The target was endoribonuclease YbeY from Halonatronomonas betaini.

Target sequence: MLNNLIDDERLDSNLLADLKELADNLLLDKSINDAEISITFVGNSKIKELNKTYRDKDEVTDVLSFPIDEELLGEVIISLPRALEQAKDYGHSLRREVGFLMVHGLLHILGYNHKSDADKAEMRKAEEELLEDHGFTR

Starting nanobody, numbered sequentially along its chain like the target: DVQLQASGGGSVQAGGSLRLSCVASQNILRFFLVGWYRQVPGSQRERVALIVVDKIHYAGSVEGRFTISRDNAKNSIYLQMNNLKPEDSAVYYCRAGFDEDYWGQGTQVTVSS

A model of the two together, with the target as the first chain:
Amino acid sequence: MLNNLIDDERLDSNLLADLKELADNLLLDKSINDAEISITFVGNSKIKELNKTYRDKDEVTDVLSFPIDEELLGEVIISLPRALEQAKDYGHSLRREVGFLMVHGLLHILGYNHKSDADKAEMRKAEEELLEDHGFTR
Amino acid sequence: DVQLQASGGGSVQAGGSLRLSCVASQNILRFFLVGWYRQVPGSQRERVALIVVDKIHYAGSVEGRFTISRDNAKNSIYLQMNNLKPEDSAVYYCRAGFDEDYWGQGTQVTVSS
Repeated sequence: MLNNLIDDERLDSNLLADLKELADNLLLDKSINDAEISITFVGNSKIKELNKTYRDKDEVTDVLSFPIDEELLGEVIISLPRALEQAKDYGHSLRREVGFLMVHGLLHILGYNHKSDADKAEMRKAEEELLEDHGFTR
Repeated sequence: DVQLQASGGGSVQAGGSLRLSCVASQNILRFFLVGWYRQVPGSQRERVALIVVDKIHYAGSVEGRFTISRDNAKNSIYLQMNNLKPEDSAVYYCRAGFDEDYWGQGTQVTVSS
């Protein structure tokens, strides 16, 4: 079960519901029925602090993923200001950008990676298929 | 390295209360995740209560009865357990970290009917 702890007014109730549905469908696609995932939106200063503390990088990033256990699979932390900036830079909606970042973070929690070109292609294919199937198009 | 020392377990009658403590050898604010798990022999370790960044997550079976808290000045994490039931009997482990998981040694809680 997705446990969404979003507390930012720029993510309206319709978008939050759509993100929850997207996450639920990813879990169902992977046959995961009895687990929770936590999604948290933060500002740039908070995600920079986390990135320095846990990744040894003193810089803002767009998303961090933290695997936890079998029942609370993990926490995906997304910088909303960074997502807004990236949506503008890439020429697509905030909806598309936060959907992508959430799926990207969730796939990392589930064991996907992008260390090799083949791994990157597999992950990108999974991300794009899920996003398109649920109306998170470019 | 980080050391976690758990204490406060014991035997109690059903309906009773216990307060578990876990003292960390380092500043607990550096940890993305702190909290409590429990394990019955022959079963997997299960989540009881976690503080993940600033958000608290409880297992459904303990919500409303257990309260997790932390005292950053004392590098300590607490679990207040009220209205205890026999099914709460387990070894309770505190956890801290993320990339490197640190676990306390465990403290036994036994609830008799």

All structures and outcomes described here were computational predictions, untested by experiment.

The first variant, R30L, replaced a CDR1 arginine that only grazed the target's T53 and Y54. The target was predicted to find it an essentially unchanged partner, and the starting design was retained. The leucine merely brushed Y54, suggesting that neither side chain contributed much.

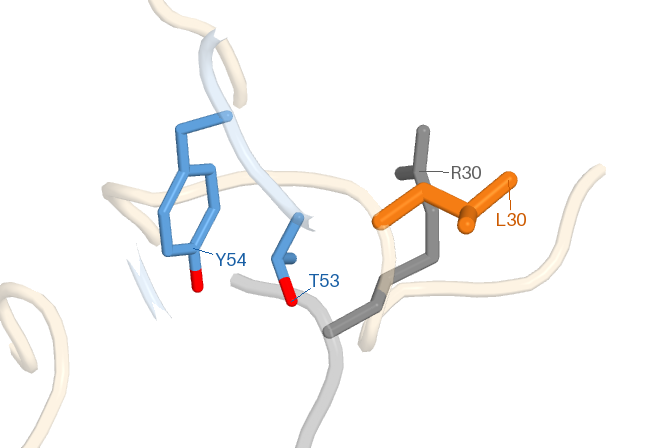
R30L beside the target's T53 and Y54, with the old side chain in gray, the new one in orange and target residues in blue. Here and below, any dashes link polar atoms that lie close in one sampled model; the text counts only contacts that most of the models share.

K55Y replaced a CDR2 lysine that had scarcely reached the target's T40. Predicted binding strengthened, and this became the best design so far. The tyrosine lay against the target's L5, T40, E75 and I77, its broad ring probably covering surface that the flexible lysine had left unused.

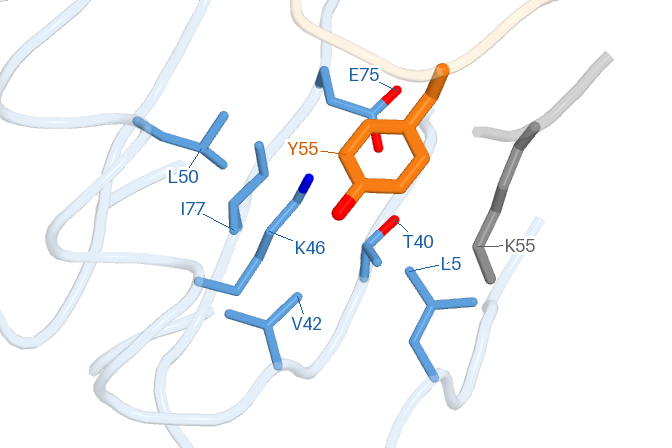
K55Y with the target's L5, T40, E75 and I77.

V53I enlarged a CDR2 valine that rested on the target's Y54 and F66. The change lowered predicted binding and was dropped. The isoleucine kept Y54 but traded F66 for the target's L50, while the binder's Y55 lost contact with E75. Its shape may have suited this aromatic patch poorly.

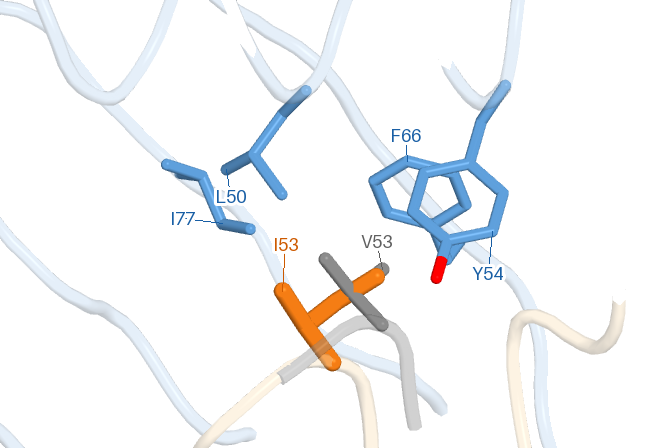
V53I with the target's L50, Y54, F66 and I77.

The next variant combined F32E, V52Y and Y55N. In CDR1, F32 had packed against the target's Y54 and F66; in CDR2, V52 had touched I68 and E75, and Y55 had covered the patch around L5 and I77. The resulting binder was predicted to grip far less firmly and was discarded. E32 kept its neighbors and formed a salt bridge with the target's R55, Y52 additionally reached L72, and N55 made only a hydrogen bond to E75. The new polar bonds may not have repaid the loss of aromatic packing at 32 and 55, although no change was isolated.

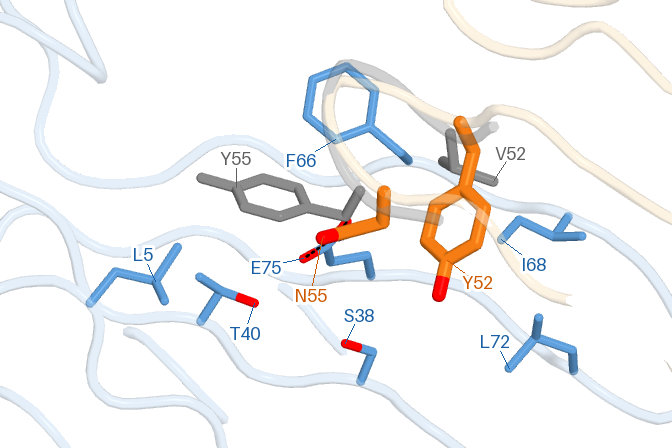
Y55N and V52Y with the target's L5, T40, I68, L72 and E75.

D54N neutralized a CDR2 aspartate that formed a salt bridge with the target's K46 but also lay near the like-charged E49. Looser binding was predicted, so the aspartate stayed. The asparagine hydrogen-bonded to K46 and touched L5, while the binder's Y55 slipped off T40 and E75. Both the weaker pairing and the disturbed neighbor could have mattered.

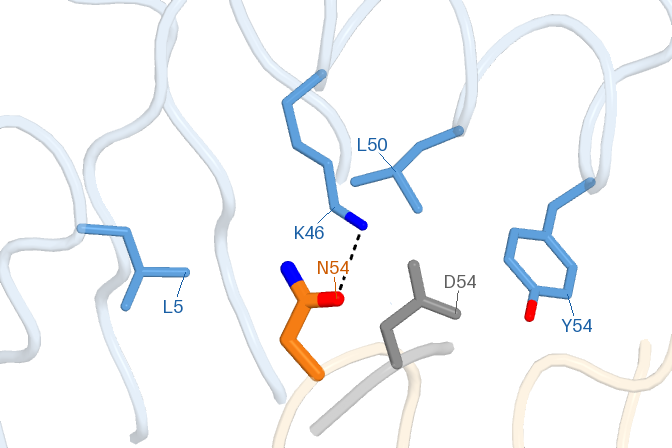
D54N with the target's L5, K46, L50 and Y54.

L50F and Y55S together altered a CDR2 leucine that lightly touched the target's I68 and D69, and the tyrosine lying on L5, T40, E75 and I77. The target was expected to find this a much looser partner, and it was set aside. The complex could not be placed with confidence, so the contacts offered no explanation. Lost tyrosine packing and crowding by the phenylalanine were both possible.

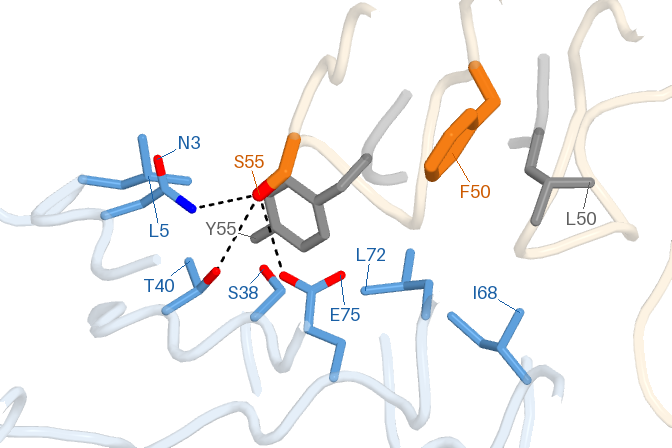
Y55S and L50F with the target's L5, T40, I68, L72 and E75.

L33F substituted an aromatic ring for a CDR1 leucine seated on the target's I68. Computed binding strength fell sharply, and the leucine was kept. The phenylalanine still touched I68, but the binder's V53 lost Y54 and F66, and its framework R47 lost L72. The larger side chain seemed to shift the surrounding interface.

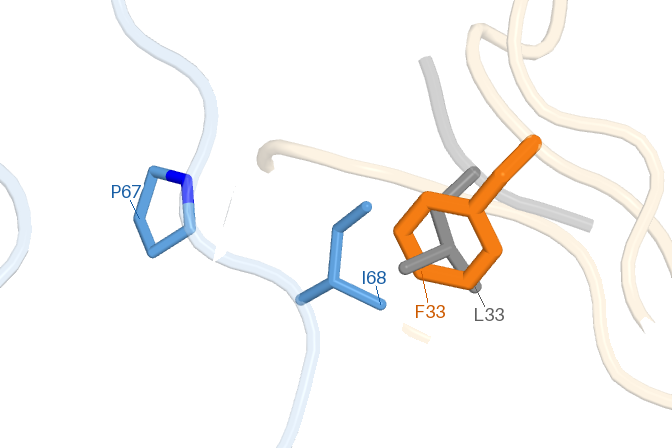
L33F with the target's P67 and I68.

F32Y was paired with F98N. F32 had rested on the target's Y54 and F66, whereas F98, in CDR3, had no persistent contact in the best design so far. The pair raised predicted binding and was carried forward. Y32 preserved the aromatic packing, extended it to P67 and hydrogen-bonded to that residue's backbone, while N98 made no lasting contact. The added hydroxyl was a plausible source of the gain, but it was not tested alone.

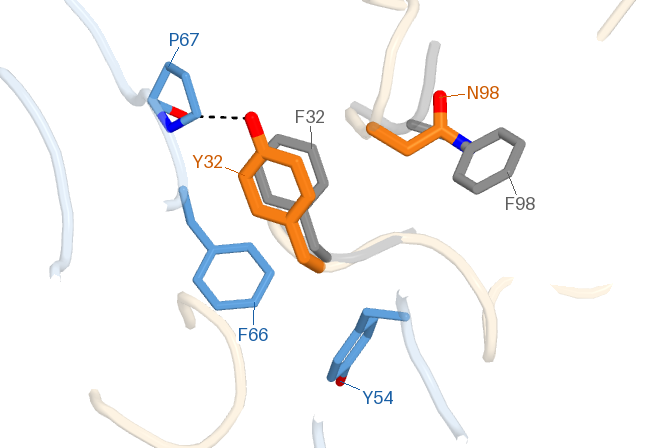
F32Y and F98N with the target's Y54, F66 and P67.

V52F, V53L and Y55R then remodelled CDR2. V52 had touched the target's I68 and E75, V53 its Y54 and F66, and Y55 by now only L5, T40 and I77. This binder was predicted to grip more firmly and became the best design so far. F52 spread across F66, I68, G74 and E75, L53 added E75 to the valine's contacts, and R55 formed a salt bridge with E75. Fuller hydrophobic packing and the new charge pair probably outweighed the loss of the tyrosine's contacts and of the bridge from the binder's D54 to K46, though the individual contributions were unresolved.

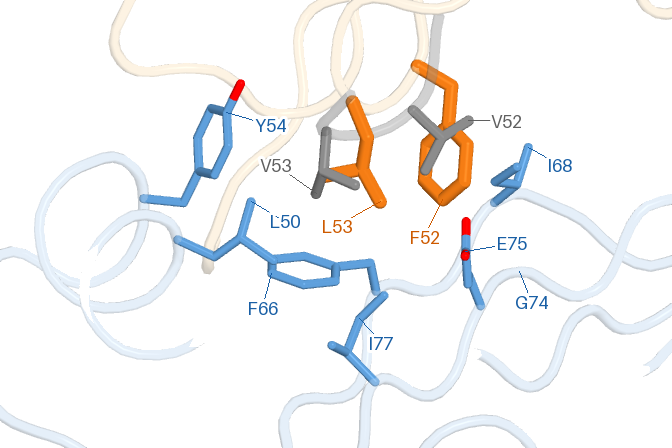
V53L and V52F with the target's Y54, F66, I68, G74 and E75.

F31M, L50V and D54V changed residues that were now peripheral: F31 in CDR1 and D54 skimmed the target's Y54, and L50 skimmed I68 and L72. Much looser binding was predicted, and none of the changes was kept. M31 and V54 still only skimmed Y54, and V50 had no stable contact. These small differences did not explain the decline; the original residues may have supported the shape of the binder's loops.

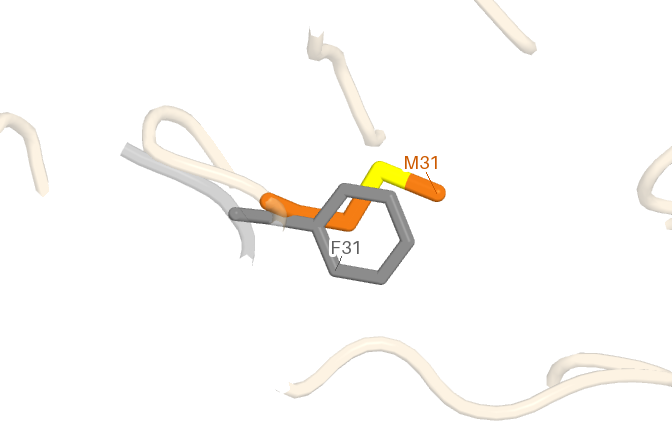
F31M, with no target residue close enough to be drawn.

F52W and N98Y enlarged the phenylalanine lying on the target's F66, I68, G74 and E75, and an asparagine that now hydrogen-bonded to the backbone of the target's Y54. The target was predicted to find this variant a looser partner, so it was not adopted. W52 kept I68, reached L72 and hydrogen-bonded to E75, but left F66 and G74. Y98 lost the backbone bond and only brushed the target's Y54 and R55. Either loss could have been responsible.

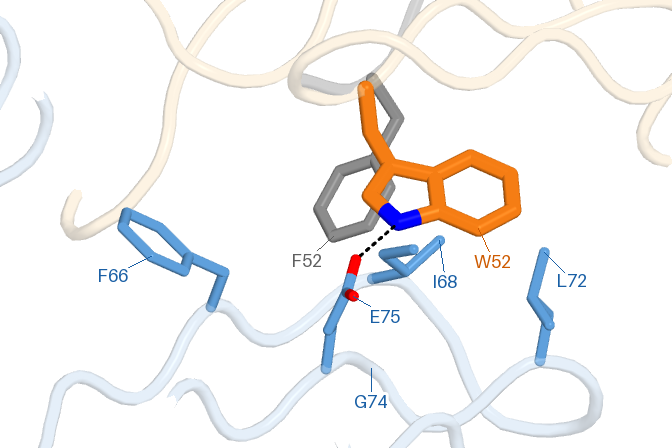
F52W with the target's F66, I68, L72, G74 and E75.

Y32W, F52R and L53R replaced residues that all packed on the target's F66, with Y32 also bonded to the P67 backbone. Predicted binding weakened greatly, and the variant was abandoned. W32 retained Y54 and F66 and reached E75 and I77, but lost P67. R52 touched only I68, while R53 kept Y54 and formed a salt bridge with E75. The binder's L33 also left I68. Charged side chains probably suited this largely hydrophobic patch poorly, although the tryptophan may have shared the cost.

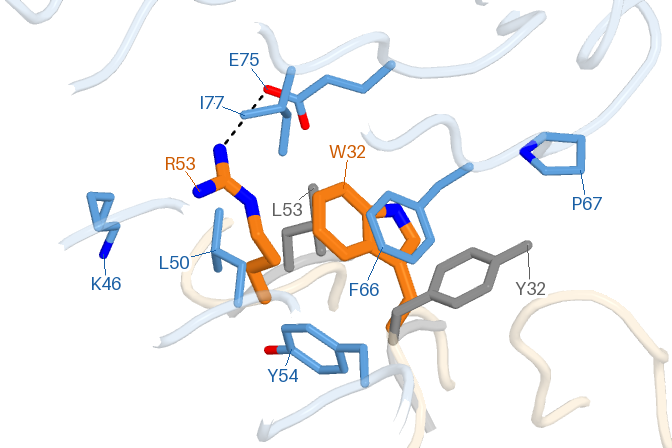
Y32W and L53R with the target's Y54, F66, P67, E75 and I77.

R30K revisited the arginine that lay loosely beside the target's T53, Y54 and D56. The change kept predicted binding about steady and was not carried forward. The lysine just grazed Y54, consistent with a tolerant position at the edge of the interface.

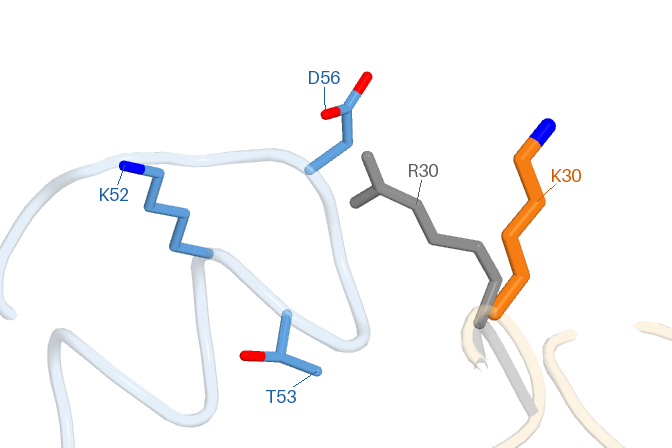
R30K with the target's K52, T53 and D56.

R30K was next combined with H57N, altering the same loosely placed arginine and a CDR2 histidine that had no regular contact. This binder was expected to grip about as firmly as the best design so far, which remained in place. K30 now formed a salt bridge with the target's D56, and N57 lightly touched L72. A charge pair at the rim, probably exposed to water, appeared to add little.

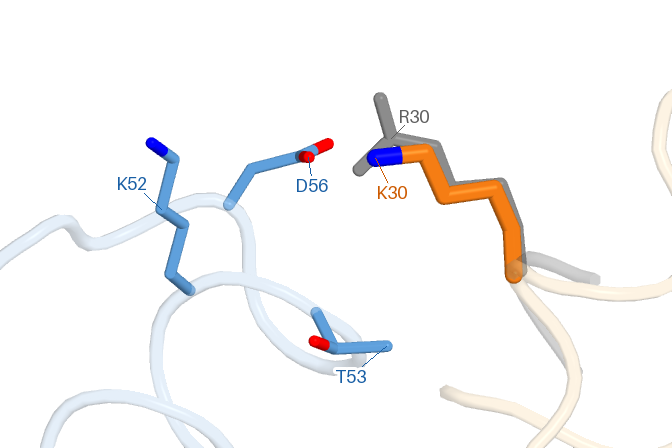
R30K, in the variant that also carried H57N, with the target's K52, T53 and D56.

L53H introduced a polar ring in place of the leucine packed against the target's Y54, F66 and E75. Far looser binding was predicted, and the leucine was retained. The histidine kept Y54 and hydrogen-bonded to E75 but lost F66, even as the binder's D54 regained its bridge to K46. As with isoleucine and arginine at this position, departure from F66 accompanied the decline, suggesting that this packing mattered more than the added polar bonds.

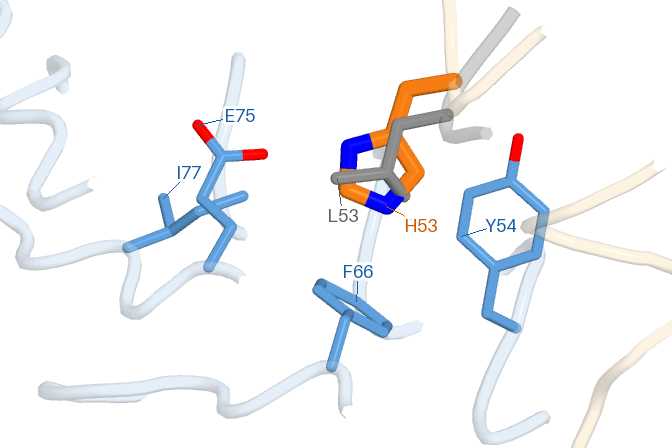
L53H with the target's Y54, F66, E75 and I77.

The best design overall therefore differed from the start by F32Y, V52F, V53L, K55R and F98N. It was predicted to bind far better than the starting nanobody, with a confidently modelled interface.

Final sequence: DVQLQASGGGSVQAGGSLRLSCVASQNILRFYLVGWYRQVPGSQRERVALIFLDRIHYAGSVEGRFTISRDNAKNSIYLQMNNLKPEDSAVYYCRAGNDEDYWGQGTQVTVSS

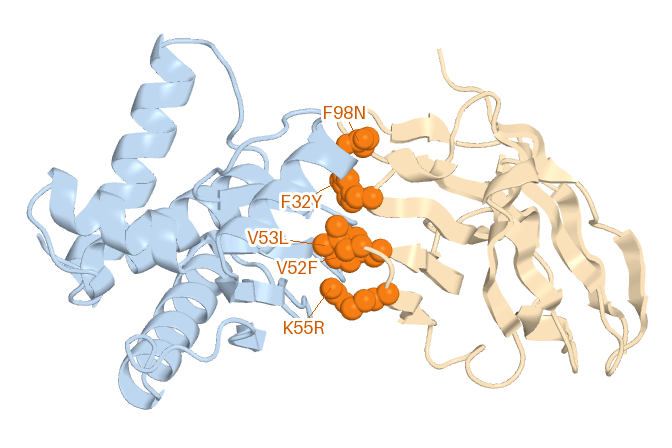
The final complex, with the target in pale blue, the binder in pale orange and the side chains that differ from the start as orange spheres.

The predictions favored a binder that closely covered the target's Y54, F66, P67 and I68. Tyrosine at binder position 32 supplied both a ring and a hydrogen bond to the P67 backbone, phenylalanine at 52 and leucine at 53 packed around F66, and leucine at 33 fitted against I68. Position 55 suited either a tyrosine for packing or, alongside F52 and L53, an arginine paired with the target's E75. Polar anchors completed the interface: the binder's N98 and R95 bonded to the backbones of the target's Y54 and I68 respectively, and its framework Y37 and R47 engaged D69, although of these only position 98 was varied.

The predictions disfavored phenylalanine at binder position 33 and isoleucine or histidine at 53. With less certainty, because the changes came in groups, they also disfavored charged residues at 32, 52 and 53, tryptophan at 32 or 52, and small polar residues at 55. Position 30 was tolerant, whereas F31, L50 and D54 were best left alone despite their slight contacts. Overall, the modelled target favored well-fitted packing around F66, with polar bonds added to that packing and not substituted for it.